Our target is a bacterial PBS lyase. The site on it is a mostly helical surface, with a few loop residues, where aromatic and aliphatic side chains lie among polar and positively charged ones.

Here is the target sequence: MDASIRTWLAELESADKNVQYAALQNLLAATDTKVDWAYEMWGPLLGWLTDRDNHRRSRAAQLLSNLARSDPDQRMLADFSKLWAVTYDPKFVTARHTLQNIWKVGLAGPEQKSMVVTHLADRFRTCSDEKNYTLVRYDIIAGLKKMYDERNEEEIKRTALSLIDSEEDLKYRKKYAAVWS

And here is the starting design, a 92-residue minibinder: MSARERLFYETARIMKRLLALFEARGNREKARQLRRILERFEATVGEVSAAEPGSARNRRLRPRARSIGAEYDDFLLDANDGEEDVHHEAAQ

Predicted structure:
């Protein structure tokens, strides 16, 4: 692992907020391309998914979602349940950040795609009793759109359009449909 | 307009809606914090739009805008339960 990456990881704990935010952006940018050091961070990031501090949970969820492209051993297939749990985070912004990034796991391979699409679709169908379900549904539809934009796979589009059609509230159905227009 | 520029404008739009909601509810501390973030974000985005693509100035300004975006995300993560309802409303 590059010395810059080690420095940025340390800077996430900086008392200087400008240093901290810059380090986070550098780490997110570095992990958004394929890297050969993902497994050096993998264990520690999994631990952060259940940290007391919701900032750590959110950051770990985003970084692990990015690192799914750098996972030759397909560890994400075993570890996904830990990442998915953060989409139910008691701090809703943390749950949203995770929902908004977790689609990247679906780009890692065909098994990861099926896993992510199934989880997103099942969540859409079953979340109507959740306090903020309309935003959960929005983030799911946006995630499916991003996967489709990257892979152009008809199955993803069919799934998203079917979910949109299942939304009974016309206001929200239109909002979801607009993501795909 | 590039996809990144659209993201910057959309982020600023949501910040403005959220700021207006905090002001309407009298949450002066959150409104003040968010106003400072928004002012710096808009100023930086304006400089990005004015700078020549690929220039040294443009290369310095883009990371700054993204860093302020991270500060905004951190601001959101600090929300209590009542403030999370405001975030829901702003996102509509």

Helix 3 of the binder lies across target residues Y21, Q25, H55 and V93, while helix 4 and the tail run past the target's F92, L135 and Y172. All structures and binding effects here are computed, not measured. We compare each mutant with the parent sequence, meaning the best design so far.

When D78P and Q92M are modeled together, the complex is strongly destabilized. In the parent sequence, D78 in helix 3 hydrogen-bonds to target H55, and the terminal Q92 to target Y172 and K175. The mutant cannot be placed reliably. Proline removes a polar side chain and may distort the helix, but either substitution could be responsible.

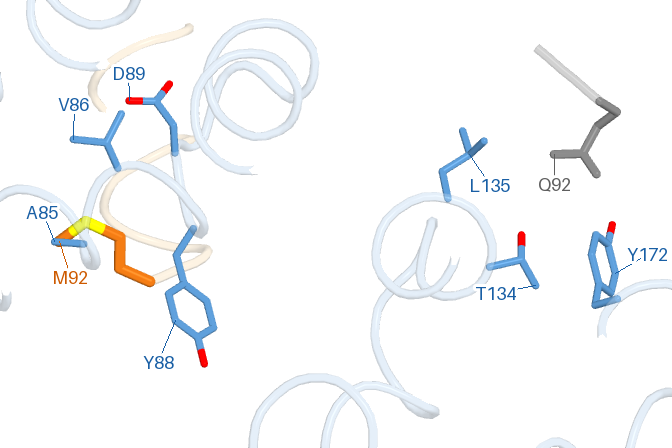
Q92M overlaid on the parent pose near target T134, L135 and Y172, with the old side chain gray, the new one orange and target residues blue. In every panel, a dashed line is a polar contact in that particular model; only those that persist from model to model count as bonds in the text.

Computed against the parent sequence, E71D with D78L is strongly negative for binding. In helix 3, E71 rests against target Y21 and D78 bonds to target H55, whereas the mutant has no dependable pose. Leucine, like proline, cannot supply that side-chain bond, which hints that D78 matters, though shortening E71 may also contribute.

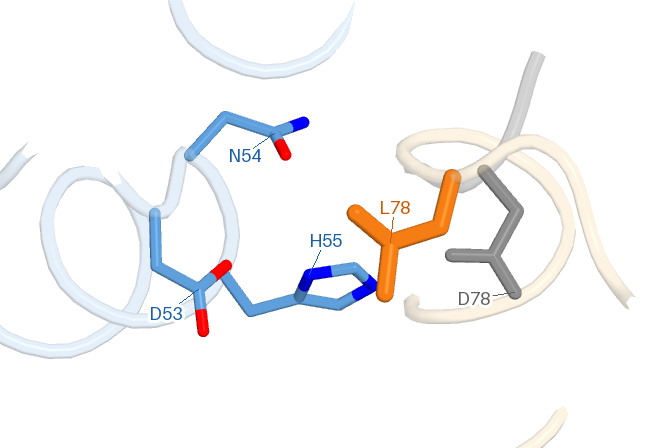
D78L overlaid on the parent pose, beside target D53, N54 and H55.

The mutant carrying A70I and Q92I is predicted to be affinity-reducing. A70, in helix 3, normally sits against target Y21 and Q25. Isoleucine adds branched bulk there, and at position 92 it removes the amide that can bond to target Y172. The resulting pose is uncertain, so both explanations remain guesses.

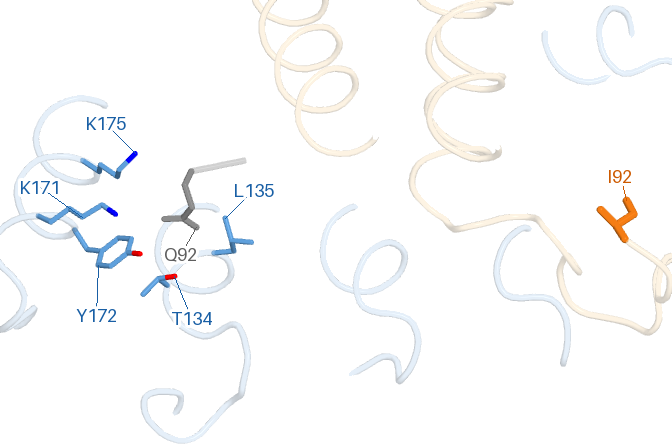
Q92I overlaid on the parent pose, near target L135, Y172 and K175.

When D74Q is modeled alone, the complex is greatly destabilized. This helix 3 aspartate hydrogen-bonds to target Y21 and H55 and forms a salt bridge with target R59. With glutamine, no clear binding arrangement emerges. An amide can still make hydrogen bonds, so the negative charge, the shorter reach or both are probably what this spot needs.

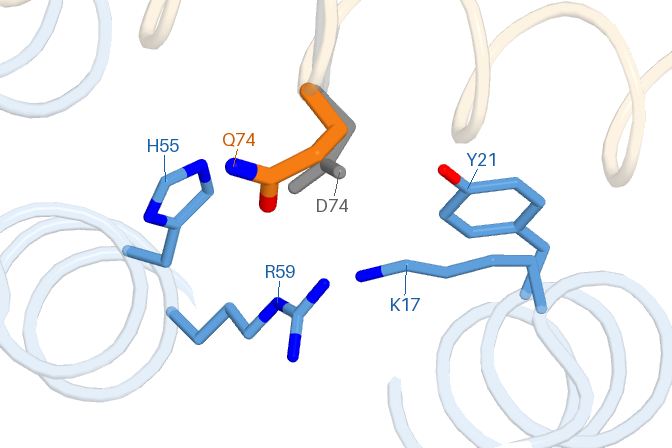
D74Q overlaid on the parent pose, among target K17, Y21, H55 and R59.

S67A with H88A computes as strongly positive for binding. In helix 3, position 67 only grazes target Y21 and Q25, before and after. In helix 4, A88 gives up the histidine's hydrogen bond to target N132 and most of its contact with L135. Meanwhile, binder E84 gains a bond to the backbone of target V93, and binder Q92 shifts its packing from target Y172 to L135. Perhaps the smaller, helix-favoring alanines let the binder settle better, though we cannot credit either alone. This mutant becomes the parent sequence.

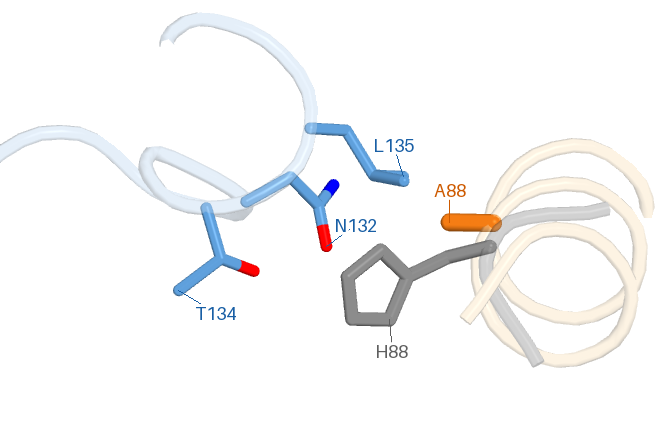
H88A, with target N132, T134 and L135.

We classify E71F with E84V as strongly affinity-reducing in the prediction. Binder E71 leans on target Y21, while E84, in helix 4, lies against target K91 and F92 and bonds to the backbone of F92 and V93. The mutant's placement is unresolved. Valine cannot make those bonds and is a poorer helix former, but F71 may share the blame.

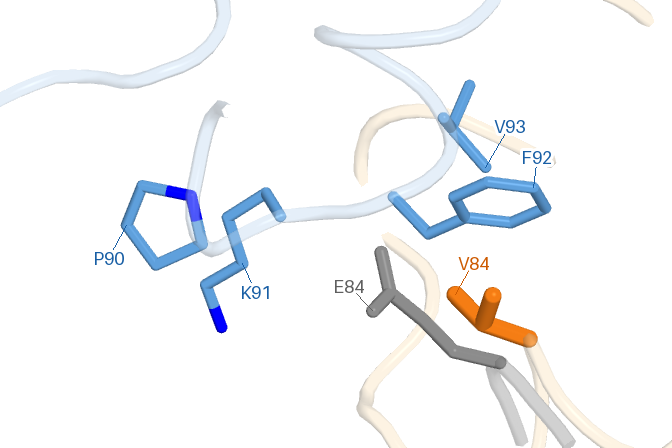
E84V, with target P90, K91, F92 and V93.

When P63F is modeled, the complex is stabilized. The proline, in helix 3, has no lasting contact with the target, whereas phenylalanine lies against target A22, Q25 and N26. Even polar side chains offer surfaces that a ring can cover, and that packing likely helps, as may removing a proline from a helix. F63 joins A67 and A88 in the parent sequence.

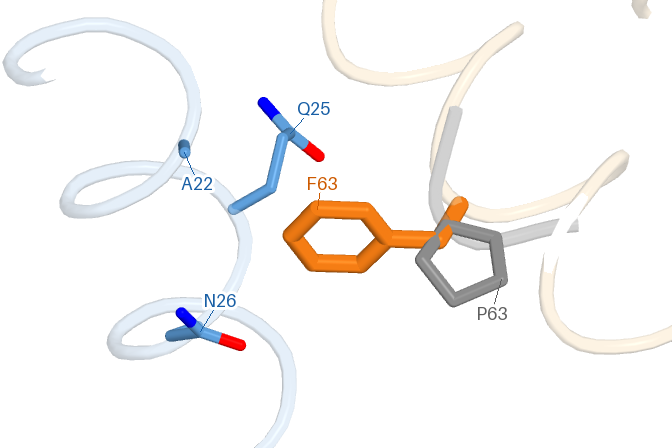
P63F, with target A22, Q25 and N26.

Against this parent sequence, the computed effect of L77V is strongly negative for binding. L77, in helix 3, nestles among target H55, S58, V93, T94 and H97, and its backbone bonds to target N54. Valine yields no trustworthy pose. It is hydrophobic too, but being shorter and branched next to the backbone, it probably cannot fill the same pocket.

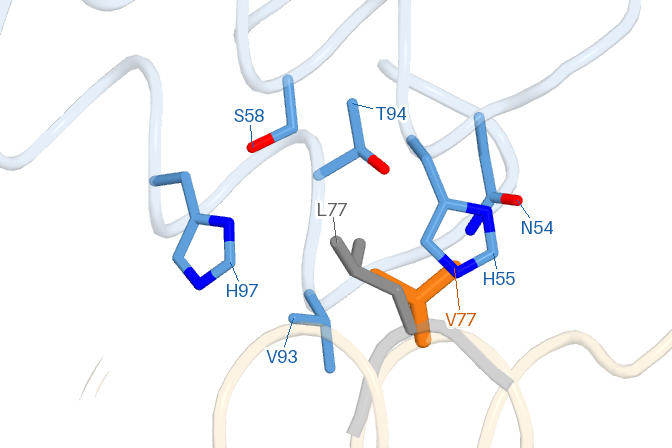
L77V overlaid on the parent pose, among target N54, H55, S58, V93, T94 and H97.

The E84M mutant is predicted to be affinity-reducing. Methionine still touches target F92, but loses the bond to its backbone and the contact with target K91. Farther away, binder D74 loses a salt bridge to target K17, and binder Q92 loses contact with target T134 and L135. The carboxylate seems to anchor helix 4 in a way that a nonpolar chain cannot.

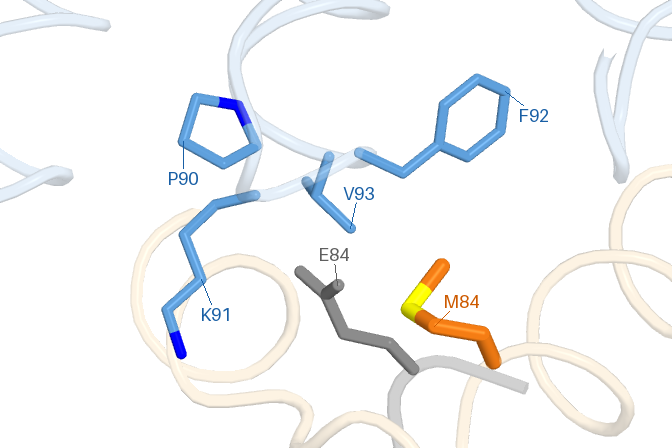
E84M, with target P90, K91, F92 and V93.

Modeling F63S destabilizes the complex. The ring's contacts with target A22, Q25 and N26 disappear, and serine makes no persistent ones in their place. This suggests that the benefit of F63 goes beyond simply getting rid of proline.

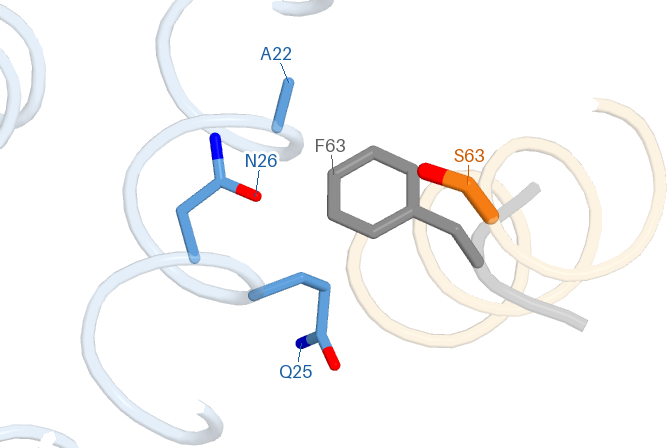
F63S, with target A22, Q25 and N26.

F63L with E71F computes as strongly negative for binding relative to the parent sequence. L63 fails to hold the target patch at A22, Q25 and N26, and F71 trades the glutamate's contact with target Y21 for a glancing one with N18. Binder R66 also comes off target Q25. This stretch of helix 3 appears to loosen, though we cannot divide the cost between the substitutions.

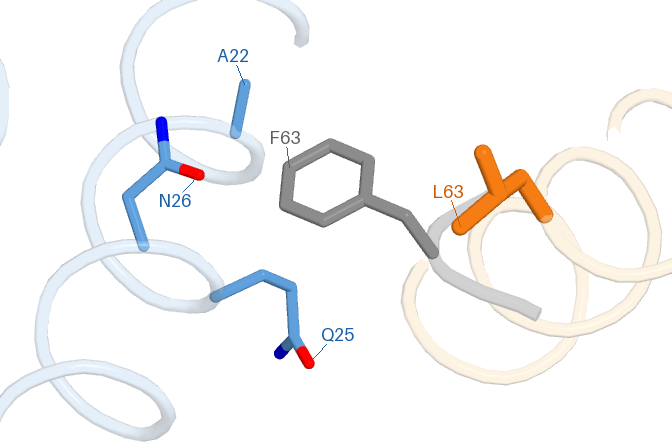
F63L, with target A22, Q25 and N26.

For F63W with E84L, the predicted classification is strongly affinity-reducing. Tryptophan keeps the contacts with target A22, Q25 and N26, and even adds a hydrogen bond to N26. L84, like methionine earlier, stays against target F92 but loses the backbone bond and target K91. That makes position 84 the likelier culprit, although the contacts do not explain so large a drop.

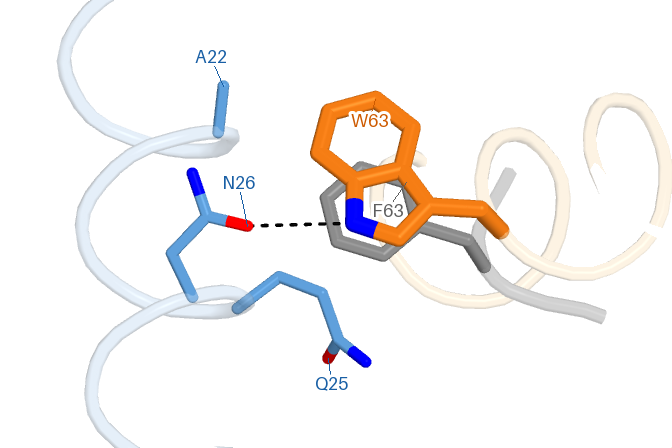
F63W, with target A22, Q25 and N26.

When F63M and A91I are modeled, the complex is destabilized. M63 loses target A22 and only brushes Q25 and N26, while binder A70 picks up contact with Q25. In helix 4, I91 meets target L135 as alanine does. A flexible chain is plausibly a poor replacement for the flat ring, but this pair does not isolate that effect.

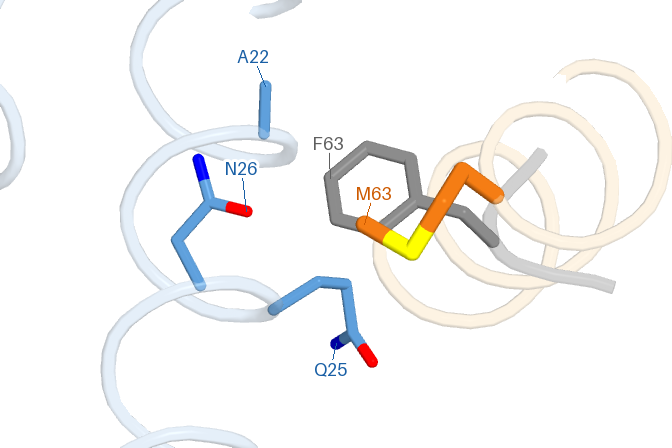
F63M, with target A22, Q25 and N26.

The computed outcome for F63S with A88Q is strongly negative for binding. In the parent sequence, F63 covers the patch around target Q25, and A88 just skims target N132 and L135. The mutant finds no convincing pose. Since F63S alone costs less, glutamine at 88 seems to add harm, consistent with a preference for a small side chain there.

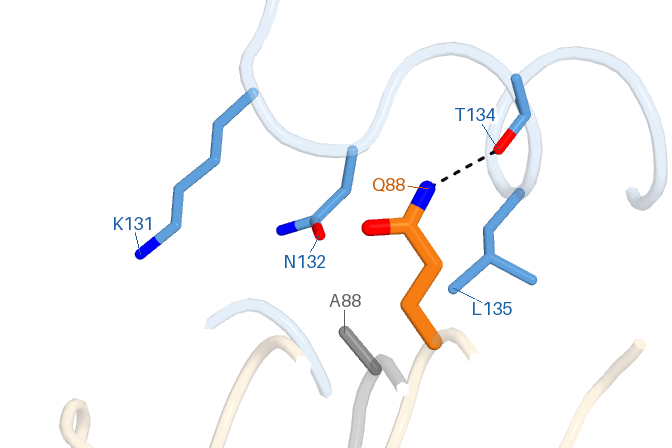
A88Q, with target K131, N132, T134 and L135.

A70Y with E71F falls in the predicted affinity-reducing class. Position 70 moves from target Y21 to Q25 and L28, while position 71 stays on Y21. Binder F63 gains a backbone hydrogen bond to target Q25 but loses A22 and N26, and binder R66 loses its contact with Q25. Together, the larger rings may shift helix 3 at the expense of existing packing.

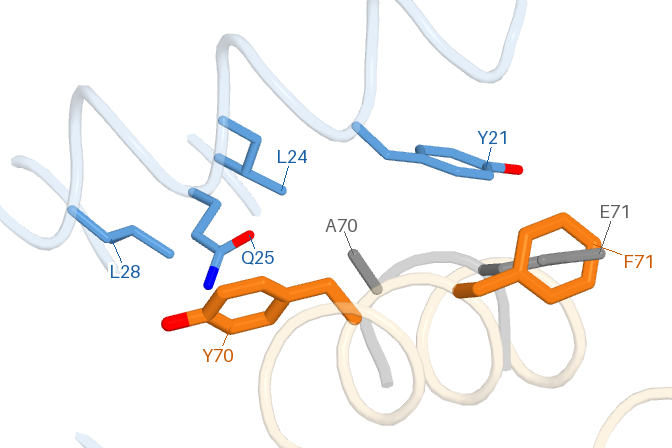
A70Y and E71F, with target Y21, L24, Q25 and L28.

When we model L77K with A91G, the complex is severely destabilized, and the binder has no well-defined position. Lysine would put a charge where L77 fits between target H55, V93 and H97. Glycine removes the methyl group touching target L135 and may loosen helix 4. Either could contribute, though we have already seen how sensitive position 77 is.

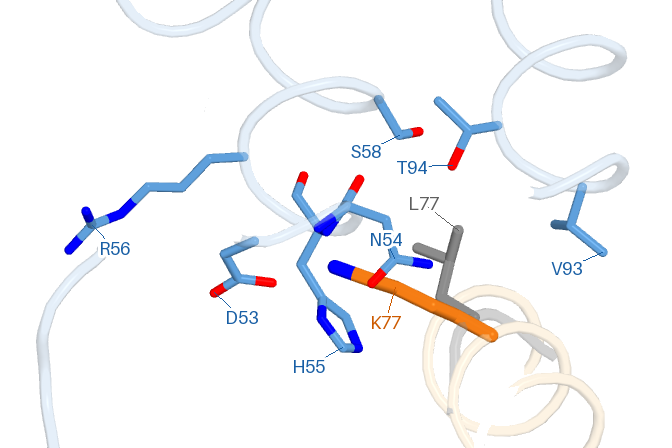
L77K overlaid on the parent pose, near target N54, H55, S58, V93 and T94.

Computed against the parent sequence, A67V with H87Y is positive for binding. In helix 3, A67 only grazes target Y21 and Q25, whereas valine rests on A22. In helix 4, H87 hardly reaches target V93, whereas tyrosine lies against F92, V93 and R96 and hydrogen-bonds to R96. Binder E84 also gains packing with target V93. Both substitutions seem to fill underused space, so neither gets sole credit, and both are kept.

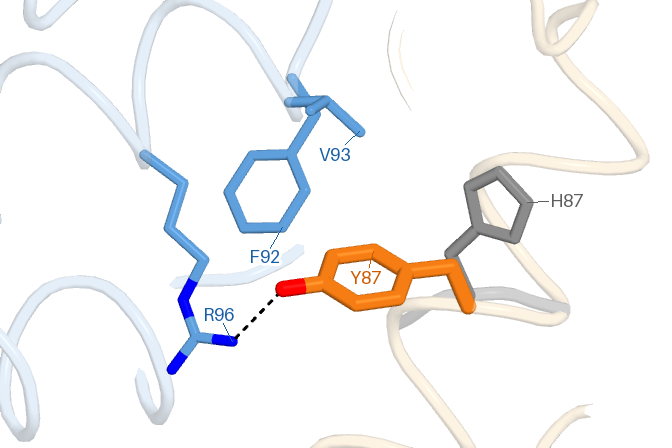
H87Y, with target F92, V93 and R96.

That mutant is our best design overall. It carries P63F, S67V, H87Y and H88A relative to the start, and its predicted binding is far better.

Here is its sequence: MSARERLFYETARIMKRLLALFEARGNREKARQLRRILERFEATVGEVSAAEPGSARNRRLRFRARVIGAEYDDFLLDANDGEEDVYAEAAQ

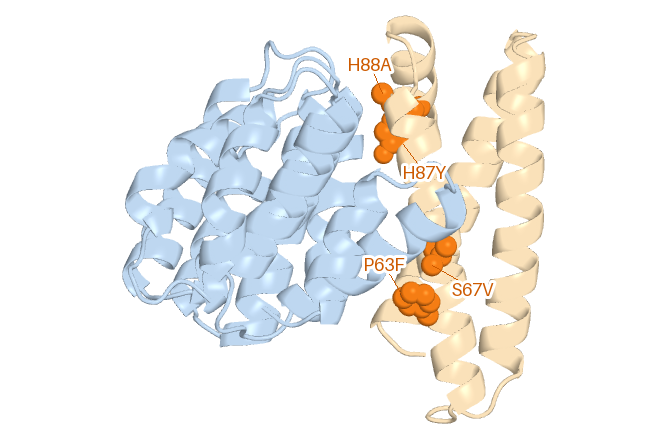
The whole final complex, with the target pale blue, the binder pale orange and side chains that differ from the start as orange spheres.

So what does this target want from a binder? On helix 3, the predictions favor leucine at 77 in the pocket by target H55 and V93, aspartate at 74 facing target Y21 and R59, and phenylalanine at 63 over target A22, Q25 and N26. On helix 4, they favor glutamate at 84, bonding to the target backbone at F92 and V93. Single substitutions support each of these choices.

Paired substitutions give softer support for binder V67, Y87 and a small residue at 88, and for keeping D78 and Q92 as hydrogen-bonding partners of target H55 and Y172. The predictions discourage shortening or charging the binder's L77, replacing its acidic anchors with neutral side chains, removing the ring at 63, and adding bulk at 70 and 71. What they favor is extra packing at the edges of the site that leaves the central leucine and its surrounding polar anchors in place.